The target was a cold-shock protein from Nocardia, a member of a family of small nucleic-acid-binding proteins. The site was a patch of beta strands and adjoining loops, and the binder was an antibody Fv made of a VH and a VL chain. Every structure and outcome here was computed by structure prediction, and none was measured.

Target sequence: MPGWQRGQVAWFNAEKGFGYLTSATGDAVFVDYRTIDMPGYKTLSPGQAVVFTLTHTSGGPEATQVLPFPRTGDEL

Starting design: VH: QVQLVQSGAEVKKPGASVKVSCKAFGYTFKYYAIHWVRQAPGQGLEWVGWILGLDGNTRYAQKFQGRVTMTRDTSISTAYMELSRLRSDDTAVYYCARLPEDDYGNFSAYWGQGTMVTVSS VL: DIQMTQSPSSVSASVGDRVTIACQASQSVDDYLNWYQQRPGKAPQLLIYKASSLQSGVPSRFSGSGSGTDFTLTINSLQPEDFATYYCQQLGWTGVTFGGGTKLEIK

In silico complex, binder last:
């Protein structure tokens, strides 16, 4: 899928609705809950595998879409 | 434009340590990891690890675990790689780089000019 | 670590030839594979990202294909400036691995 990258959740604050991903290259990518494509309450757990798209801002890379994924090396 | 500028060549004896610097220009340093890649004379590229400026988080290739330490100083947009207990087969050009991932064409690979480290008796 | 096996280690070719370089991963890397060109004394330069996407400014005679474990870089109609060493590079959860390189020499 063009533009989609793999990453892992560094941390996510479910009350405030934001956090950071670590990309496969080690970059810090900001994630807002609105971009998380999952059913129900939108939250992520540290270490959780994701795929995501991003855009570059003056405050660094920001996720534009986040799809939760099984653990590193696991299948969906 | 993005540029990575490295410290100068080093000559070391076996058992010593070396510390190479990499200063970043043209982007917000702390959000993008700096990777270190080395190349022995006439040989291929070998990944050493990465460091993220934001929090100092690192990942090292298993081969270098225990001998490499990566640090940074975000106030001067500079990453460092220190390799200890040097041996003759550590003789190589050491590159710093921002490596690419899939990103709708907005993101490229950027490499420093390389730092020659020679380890000889 | 994921190992990357690149073949051939060297190839002799003439201007105008078509050259194919192969790269094989020890386990699936999906399409997270890049190709670099390195001229003597210079840092590597990106040619192809994500298996088949051509980096901006790279001539269209370069193409990449493959997914999973088997990948190919193809250069159609070699030019004098294409004589260099080529590396594949995987990007995975365990880190980064480069192939051993393919030196492309003028015949």
């Amino acid at each position: 899928m063009p533009g989609w990258q793999r990453g892992q959740v560094a941390w996510f604050n479910a009350e405030k609705g934001f956090g950071y991903l670590t990309s496969a290259t080690g970059d810090a990518v900001f994630v807002d809950y609105r971009t998380i494509d999952m059913p129900g309450y939108k939250t992520l757990s540290p270490g959780q595998a994701v795929v995501f798209t991003l855009t570059h801002t003056s405050g660094g890379p920001e996720a534009t879409q986040v799809l939760p994924f099984p653990r590193t090396g696991d299948e969906l | 434009q993005v540029q990575l500028v490295q410290s100068g060549a080093e000559v070391k004896k076996p058992g010593a340590s070396v510390k190479v610097s990499c200063k970043a220009f043209g982007y917000t340093f702390k959000y993008y990891a700096i990777h270190w890649v080395r190349q022995a004379p006439g040989q291929g590229l070998e990944w050493v690890g990465w460091i993220l400026g934001l929090d100092g988080n690192t990942r090292y290739a298993q081969k270098f675990q225990g001998r490499v330490t990566m640090t940074r100083d975000t106030s001067i947009s500079t990453a460092y790689m220190e390799l200890s207990r040097l041996r003759s087969d550590d003789t190589a050009v050491y590159y710093c780089a921002r490596l690419p991932e899939d990103d709708y064409g907005n993101f490229s690979a950027y490499w420093g000019q390389g730092t020659m480290v020679t380890v000889s008796s | 670590d994921i190992q990357m096996t690149q073949s051939p280690s060297s190839v002799s070719a003439s201007v105008g030839d078509r050259v194919t370089i192969a790269c094989q991963a020890s386990q699936s890397v999906d399409d997270y594979l890049n190709w670099y060109q390195q001229r003597p004394g210079k840092a590597p330069q990106l040619l192809i990202y994500k298996a088949s996407s051509l980096q901006s400014g790279v001539p269209s005679r370069f193409s990449g294909s493959g997914s999973g474990t088997d990948f190919t870089l193809t250069i159609n109609s070699l030019q004098p400036e294409d004589f260099a060493t080529y590396y594949c590079q995987q990007l995975g959860w365990t880190g980064v691995t480069f192939g051993g390189g393919t030196k492309l020499e003028i015949k």

Numbering runs sequentially along each chain. Binder residues carry the label VH or VL, and unlabelled residues belong to the target.

In trial 1, VH Y31Q + VH A33S + VH L52Y + VL W93N greatly underperformed the starting design in silico. VH Y31 had rested on target G59, G60 and P61, VH A33 on G26, VH L52 on D27 and A28, and VL W93 on R6, G7 and Q8. The variant could not be placed reliably on the target. Losing aromatic surface may have mattered, but no single substitution could be blamed.

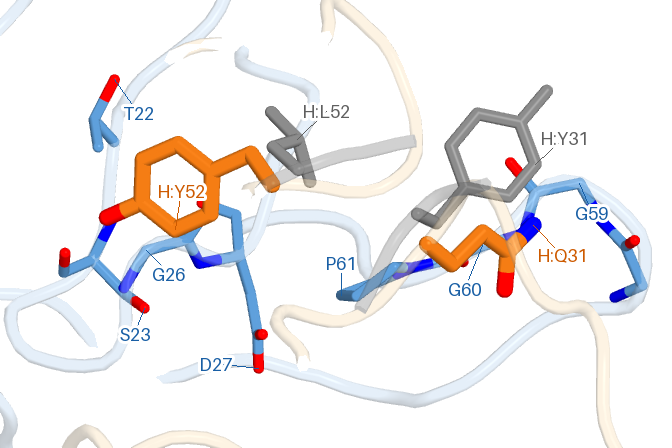
VH Y31Q + VH L52Y are overlaid on the earlier pose near target G26, D27 and S58 to P61, with old side chains gray, new ones orange and target residues blue. Here and below, any dashes link polar atoms that lie close in one sampled model; the discussion ignores those that don't recur across predictions.

Trial 2, VH Y32R + VH D103Y + VL Y32F + VL W93Q, was predicted to diminish binding sharply. VH Y32 and VH D103 had both hydrogen-bonded to target H56, while the two VL aromatics had lain against R6. With both regions altered and no dependable pose, the cause remained unresolved.

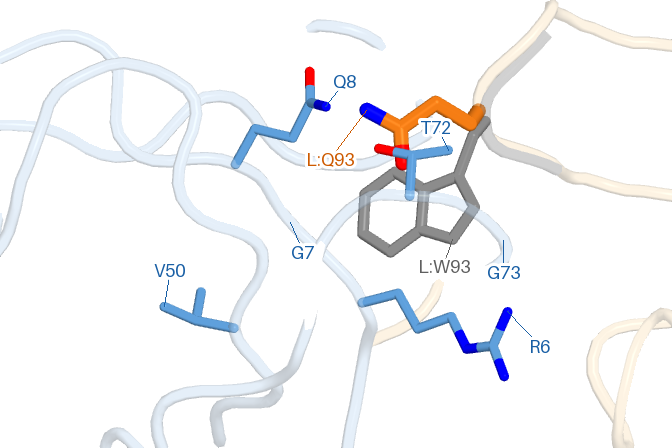
VL W93Q is overlaid on the earlier pose beside target R6, G7 and Q8.

VH H35Q, in trial 3, underperformed in silico by a wide margin. The histidine had sat against target T25 and hydrogen-bonded to its backbone. Glutamine can also donate a hydrogen bond, so the ring's shape and rigidity may have been what counted, although the variant's placement was too uncertain to check this.

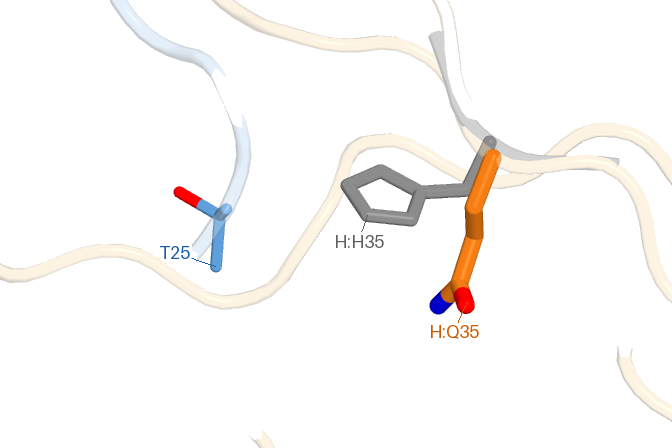
VH H35Q is superimposed on the earlier pose next to target T25.

Trial 4 made the substitution VH Y32Q, and predicted binding fell steeply. This CDR-H1 tyrosine had contacted target D27, H56 and P61 and formed a hydrogen bond with H56. No trustworthy pose emerged with glutamine. Aromatic rings pack well against histidine and proline, and a flexible amide probably could not supply that surface.

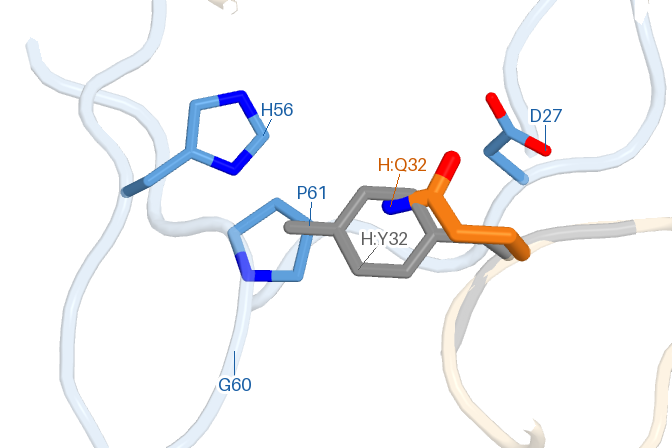
VH Y32Q is shown with target D27, H56, G60 and P61.

In trial 5, VH W50Q was predicted to diminish binding greatly. The tryptophan, in CDR-H2, had covered target T22 and G26. Glycine leaves its backbone open to a flat ring, a fit that glutamine presumably lost, though the new contacts could not be assigned.

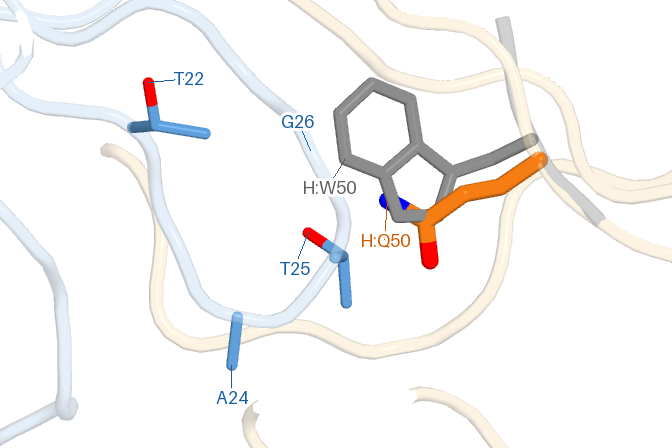
VH W50Q is overlaid on the earlier pose near target T22, A24, T25 and G26.

Trial 6 combined VH L52I + VH L54F + VH L99N + VL Y32F and badly underperformed in silico. VH L52 had leaned on target D27 and A28, and VL Y32 on R6, whereas VH L54 and VH L99 had only grazed A28 and T25, respectively. The variant had no reliable pose, and the effects of altered branching, bulk and polarity could not be separated.

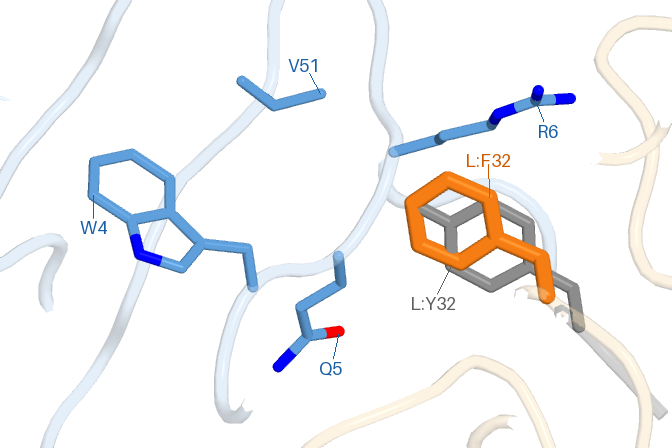
VL Y32F is shown with target W4, Q5, R6 and V51.

With VH W50L in trial 7, predicted binding again dropped far below that of the start, which remained the best design so far. Leucine gave no credible arrangement to replace the tryptophan's packing on target T22 and G26. Since polar and aliphatic replacements both fared poorly, the position seemed to need a broad ring, and hydrophobicity alone was not enough.

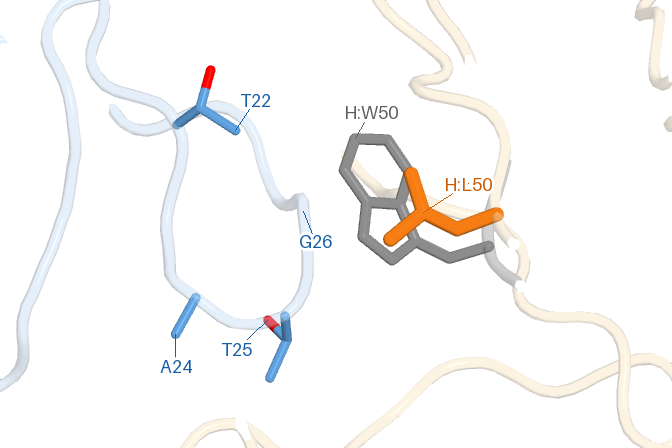
VH W50L is shown beside target T22, A24, T25 and G26.

Trial 8, VH E101I, outperformed the start in silico and was carried forward. The CDR-H3 glutamate had touched target Q5 while holding its negative charge close to D27. Isoleucine instead packed against D27 and L54. Nearby, VH D103 gained packing on target L54 and H56, and VH W50 on T25, although some aromatic contacts were lost, including that of VH F107 with H56. Relief of charge repulsion was a likely reason for the gain, perhaps helped by the nonpolar surface.

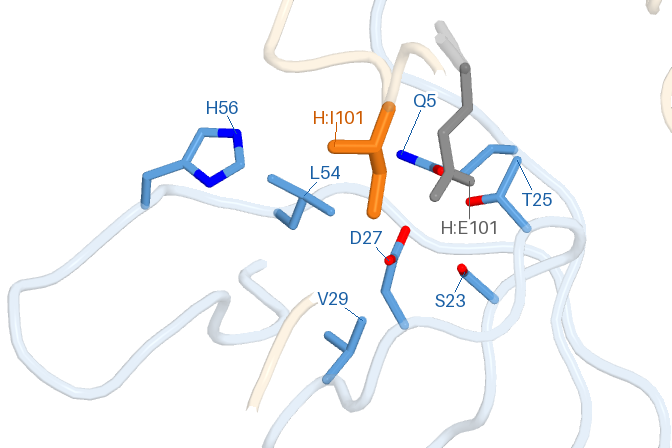
VH E101I is shown among target Q5, T25, D27, L54 and H56.

In trial 9, VH P100N was predicted to boost binding further, and it joined the best design so far. Proline had only brushed target T25, and asparagine only brushed H56, so direct contacts explained little. Removing proline's backbone constraint may have let the loop settle differently: VH L99 now packed against target T25, and elsewhere VH Y32 regained D27 and VH L54 reached Y20. VH H35 lost its packing on T25, and VH I101 its packing on D27 and L54, suggesting that those isoleucine contacts were dispensable.

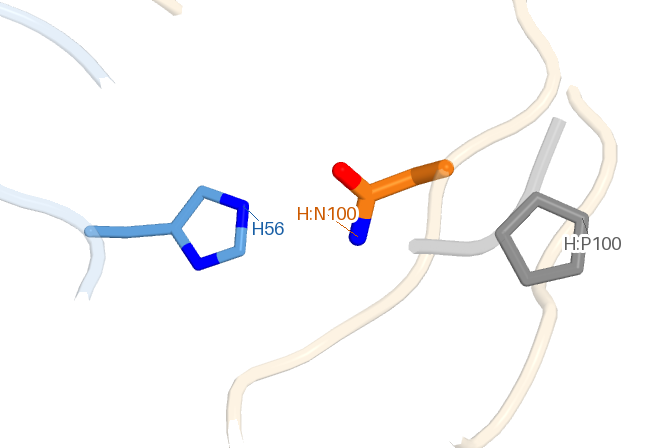
VH P100N is shown next to target H56.

VH Y104N, in trial 10, left predicted binding essentially unchanged and was not kept. By then the tyrosine made only glancing contact with target M1 and G3, and asparagine similarly skimmed G3. A backbone hydrogen bond between VH D103 and target G3 disappeared without evident cost. This aromatic ring apparently contributed little.

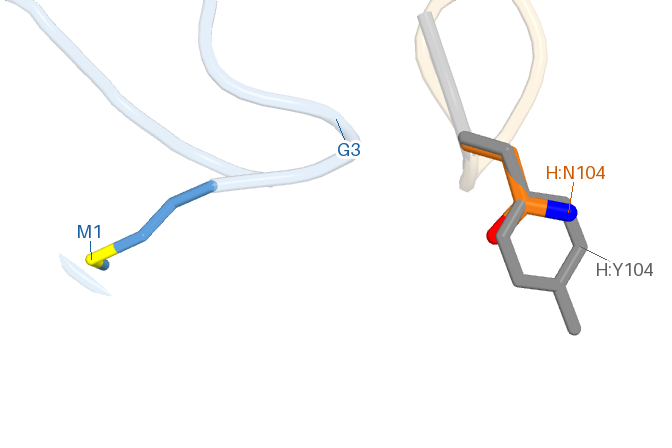
VH Y104N is shown with target M1 and G3.

Trial 11, VH T28N, ran level with the best design so far in silico and was set aside. Threonine had scarcely reached target S58, whereas asparagine hydrogen-bonded to its backbone, and VH Y104 gained packing on M1. A hydrogen bond at the rim of an interface often just replaces one with water, which may be why nothing was gained.

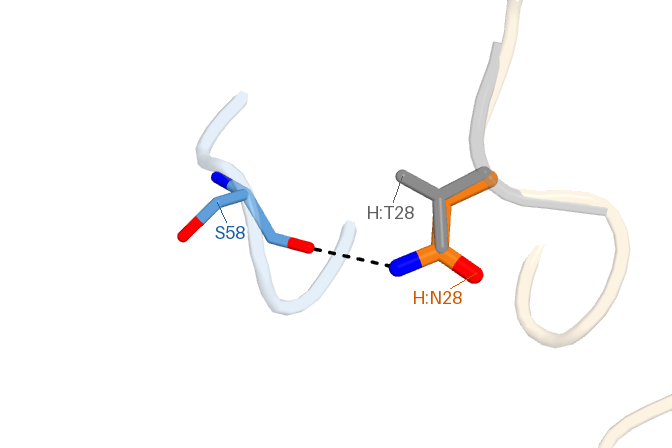
VH T28N is shown beside target S58.

In trial 12, VH Y31D was predicted to diminish binding severely. Tyrosine had spread over target G59, G60 and P61, with a backbone hydrogen bond to A28. Aspartate kept only the P61 contact. VH Y32 also lost its packing on H56 and P61, and VH I101 its backbone hydrogen bond to H56. New contacts from VH K30 to G59 and VH F107 to T25 did not compensate. A short, charged side chain was probably a poor cover for this glycine-rich loop.

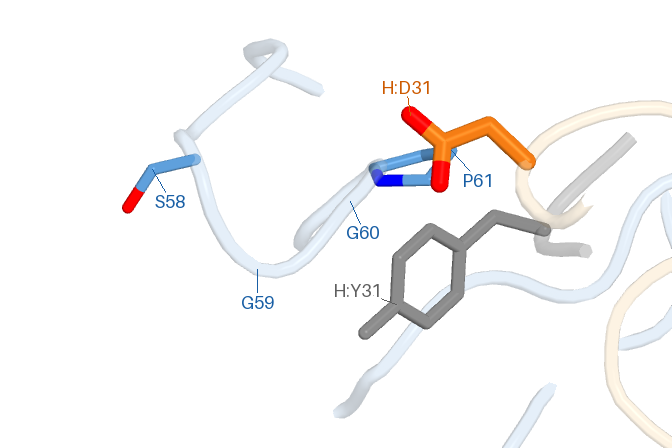
VH Y31D is shown against target S58, G59, G60 and P61.

VH L99Q heavily underperformed the best design so far in silico in trial 13. Leucine had rested against target T25, and the variant could not be positioned with confidence. Threonine offers a methyl group for nonpolar packing, which plausibly suited leucine better than an amide.

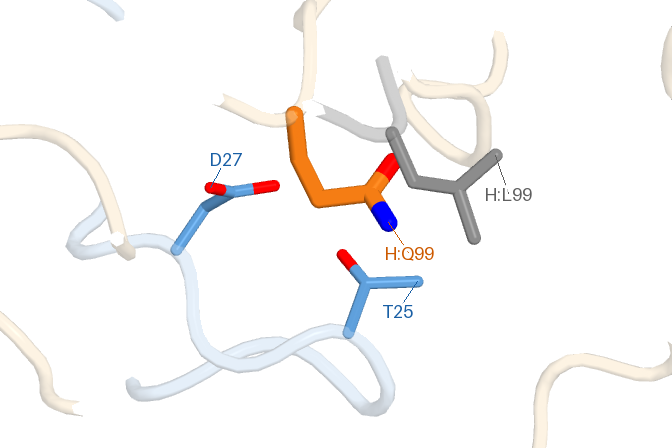
VH L99Q is shown with target T25 and D27.

Trial 14, VH T28N + VL S28E + VL V29I + VL W93D, outperformed the best design so far in silico, and all four substitutions were retained. Neither VL S28 nor VL V29 had held a steady target contact. Now VL E28 made a backbone hydrogen bond to target R6, and VL I29 lightly touched it. VL D93 gave up the tryptophan's packing on R6, G7 and Q8 and merely grazed A24, while VH N28, like the threonine, hardly touched S58.

Around them, VL G92 gained a backbone hydrogen bond to R6, VL Y32 packed against W4, and VH H35 regained its packing on T25. VL Y32 lost a hydrogen bond to the R6 backbone, and both it and VL L91 lost packing on A24. The VL loops may have fitted better around the arginine, with the added negative charge complementing it, though no new salt bridge appeared. VH T28N had been neutral alone, which pointed toward the VL substitutions without singling one out.

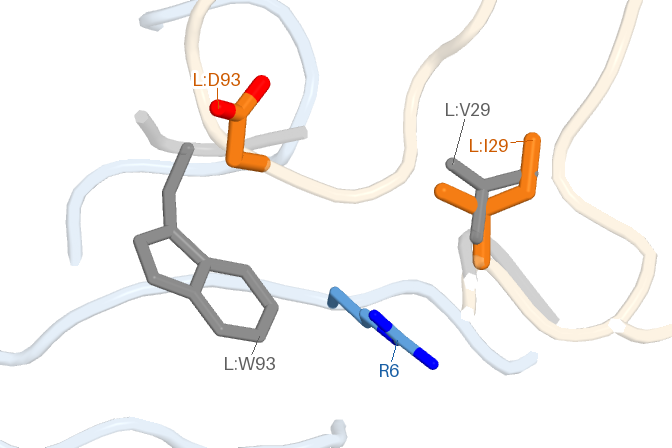
VL W93D + VL V29I are shown near target R6, with the old binder overlaid on the new pose.

In trial 15, VH G105T brought a large loss in predicted binding and was discarded. Glycine had lightly touched target G3, and threonine made no steady contact. VH Y31 lost its packing on P61, VH L99 its packing on T25, and VH I101 its backbone hydrogen bond to H56, while VH Y31 picked up Y20 and VH D102 engaged H56. Glycine permits backbone angles that a beta-branched residue disfavors, so threonine may have distorted CDR-H3.

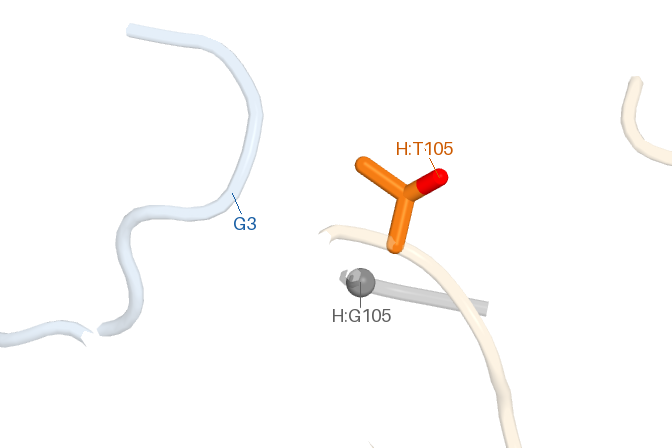
VH G105T is shown next to target G3.

The best design overall came from trial 14 and far outperformed the start in silico. It carried VH T28N + VH P100N + VH E101I + VL S28E + VL V29I + VL W93D, and its interface was predicted with confidence.

Final design: VH: QVQLVQSGAEVKKPGASVKVSCKAFGYNFKYYAIHWVRQAPGQGLEWVGWILGLDGNTRYAQKFQGRVTMTRDTSISTAYMELSRLRSDDTAVYYCARLNIDDYGNFSAYWGQGTMVTVSS VL: DIQMTQSPSSVSASVGDRVTIACQASQEIDDYLNWYQQRPGKAPQLLIYKASSLQSGVPSRFSGSGSGTDFTLTINSLQPEDFATYYCQQLGDTGVTFGGGTKLEIK

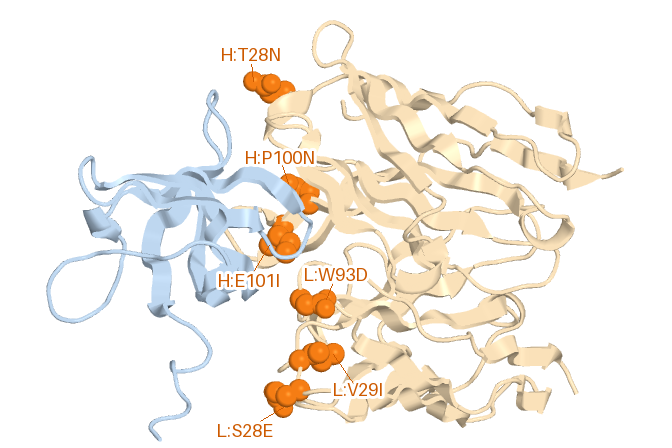
The whole final complex is shown with the target pale blue, the binder pale orange and the side chains that differ from the start as orange spheres.

For this target, the predictions favored rings over the T22 to A28 and H56 to P61 stretches: VH Y31 on the glycine-rich loop, VH Y32 against H56 and P61, VH H35 at T25, and VH W50 over T22 and G26. In CDR-H3 they favored nonpolar VH L99 against T25, asparagine over proline at VH 100, uncharged isoleucine at VH 101, and glycine at VH 105. Target R6 was best accommodated by an acidic VL surface, with a salt bridge from VL D30, packing from VL Y32, and backbone hydrogen bonds from VL E28 and VL G92. VH 28 and VH 104 tolerated asparagine, and VL W93 could be given up, at least alongside other substitutions. The predictions argued against a negative charge beside target D27, against trading the central VH rings for nonaromatic side chains, and against putting an amide at VH 99 or a branched residue at VH 105.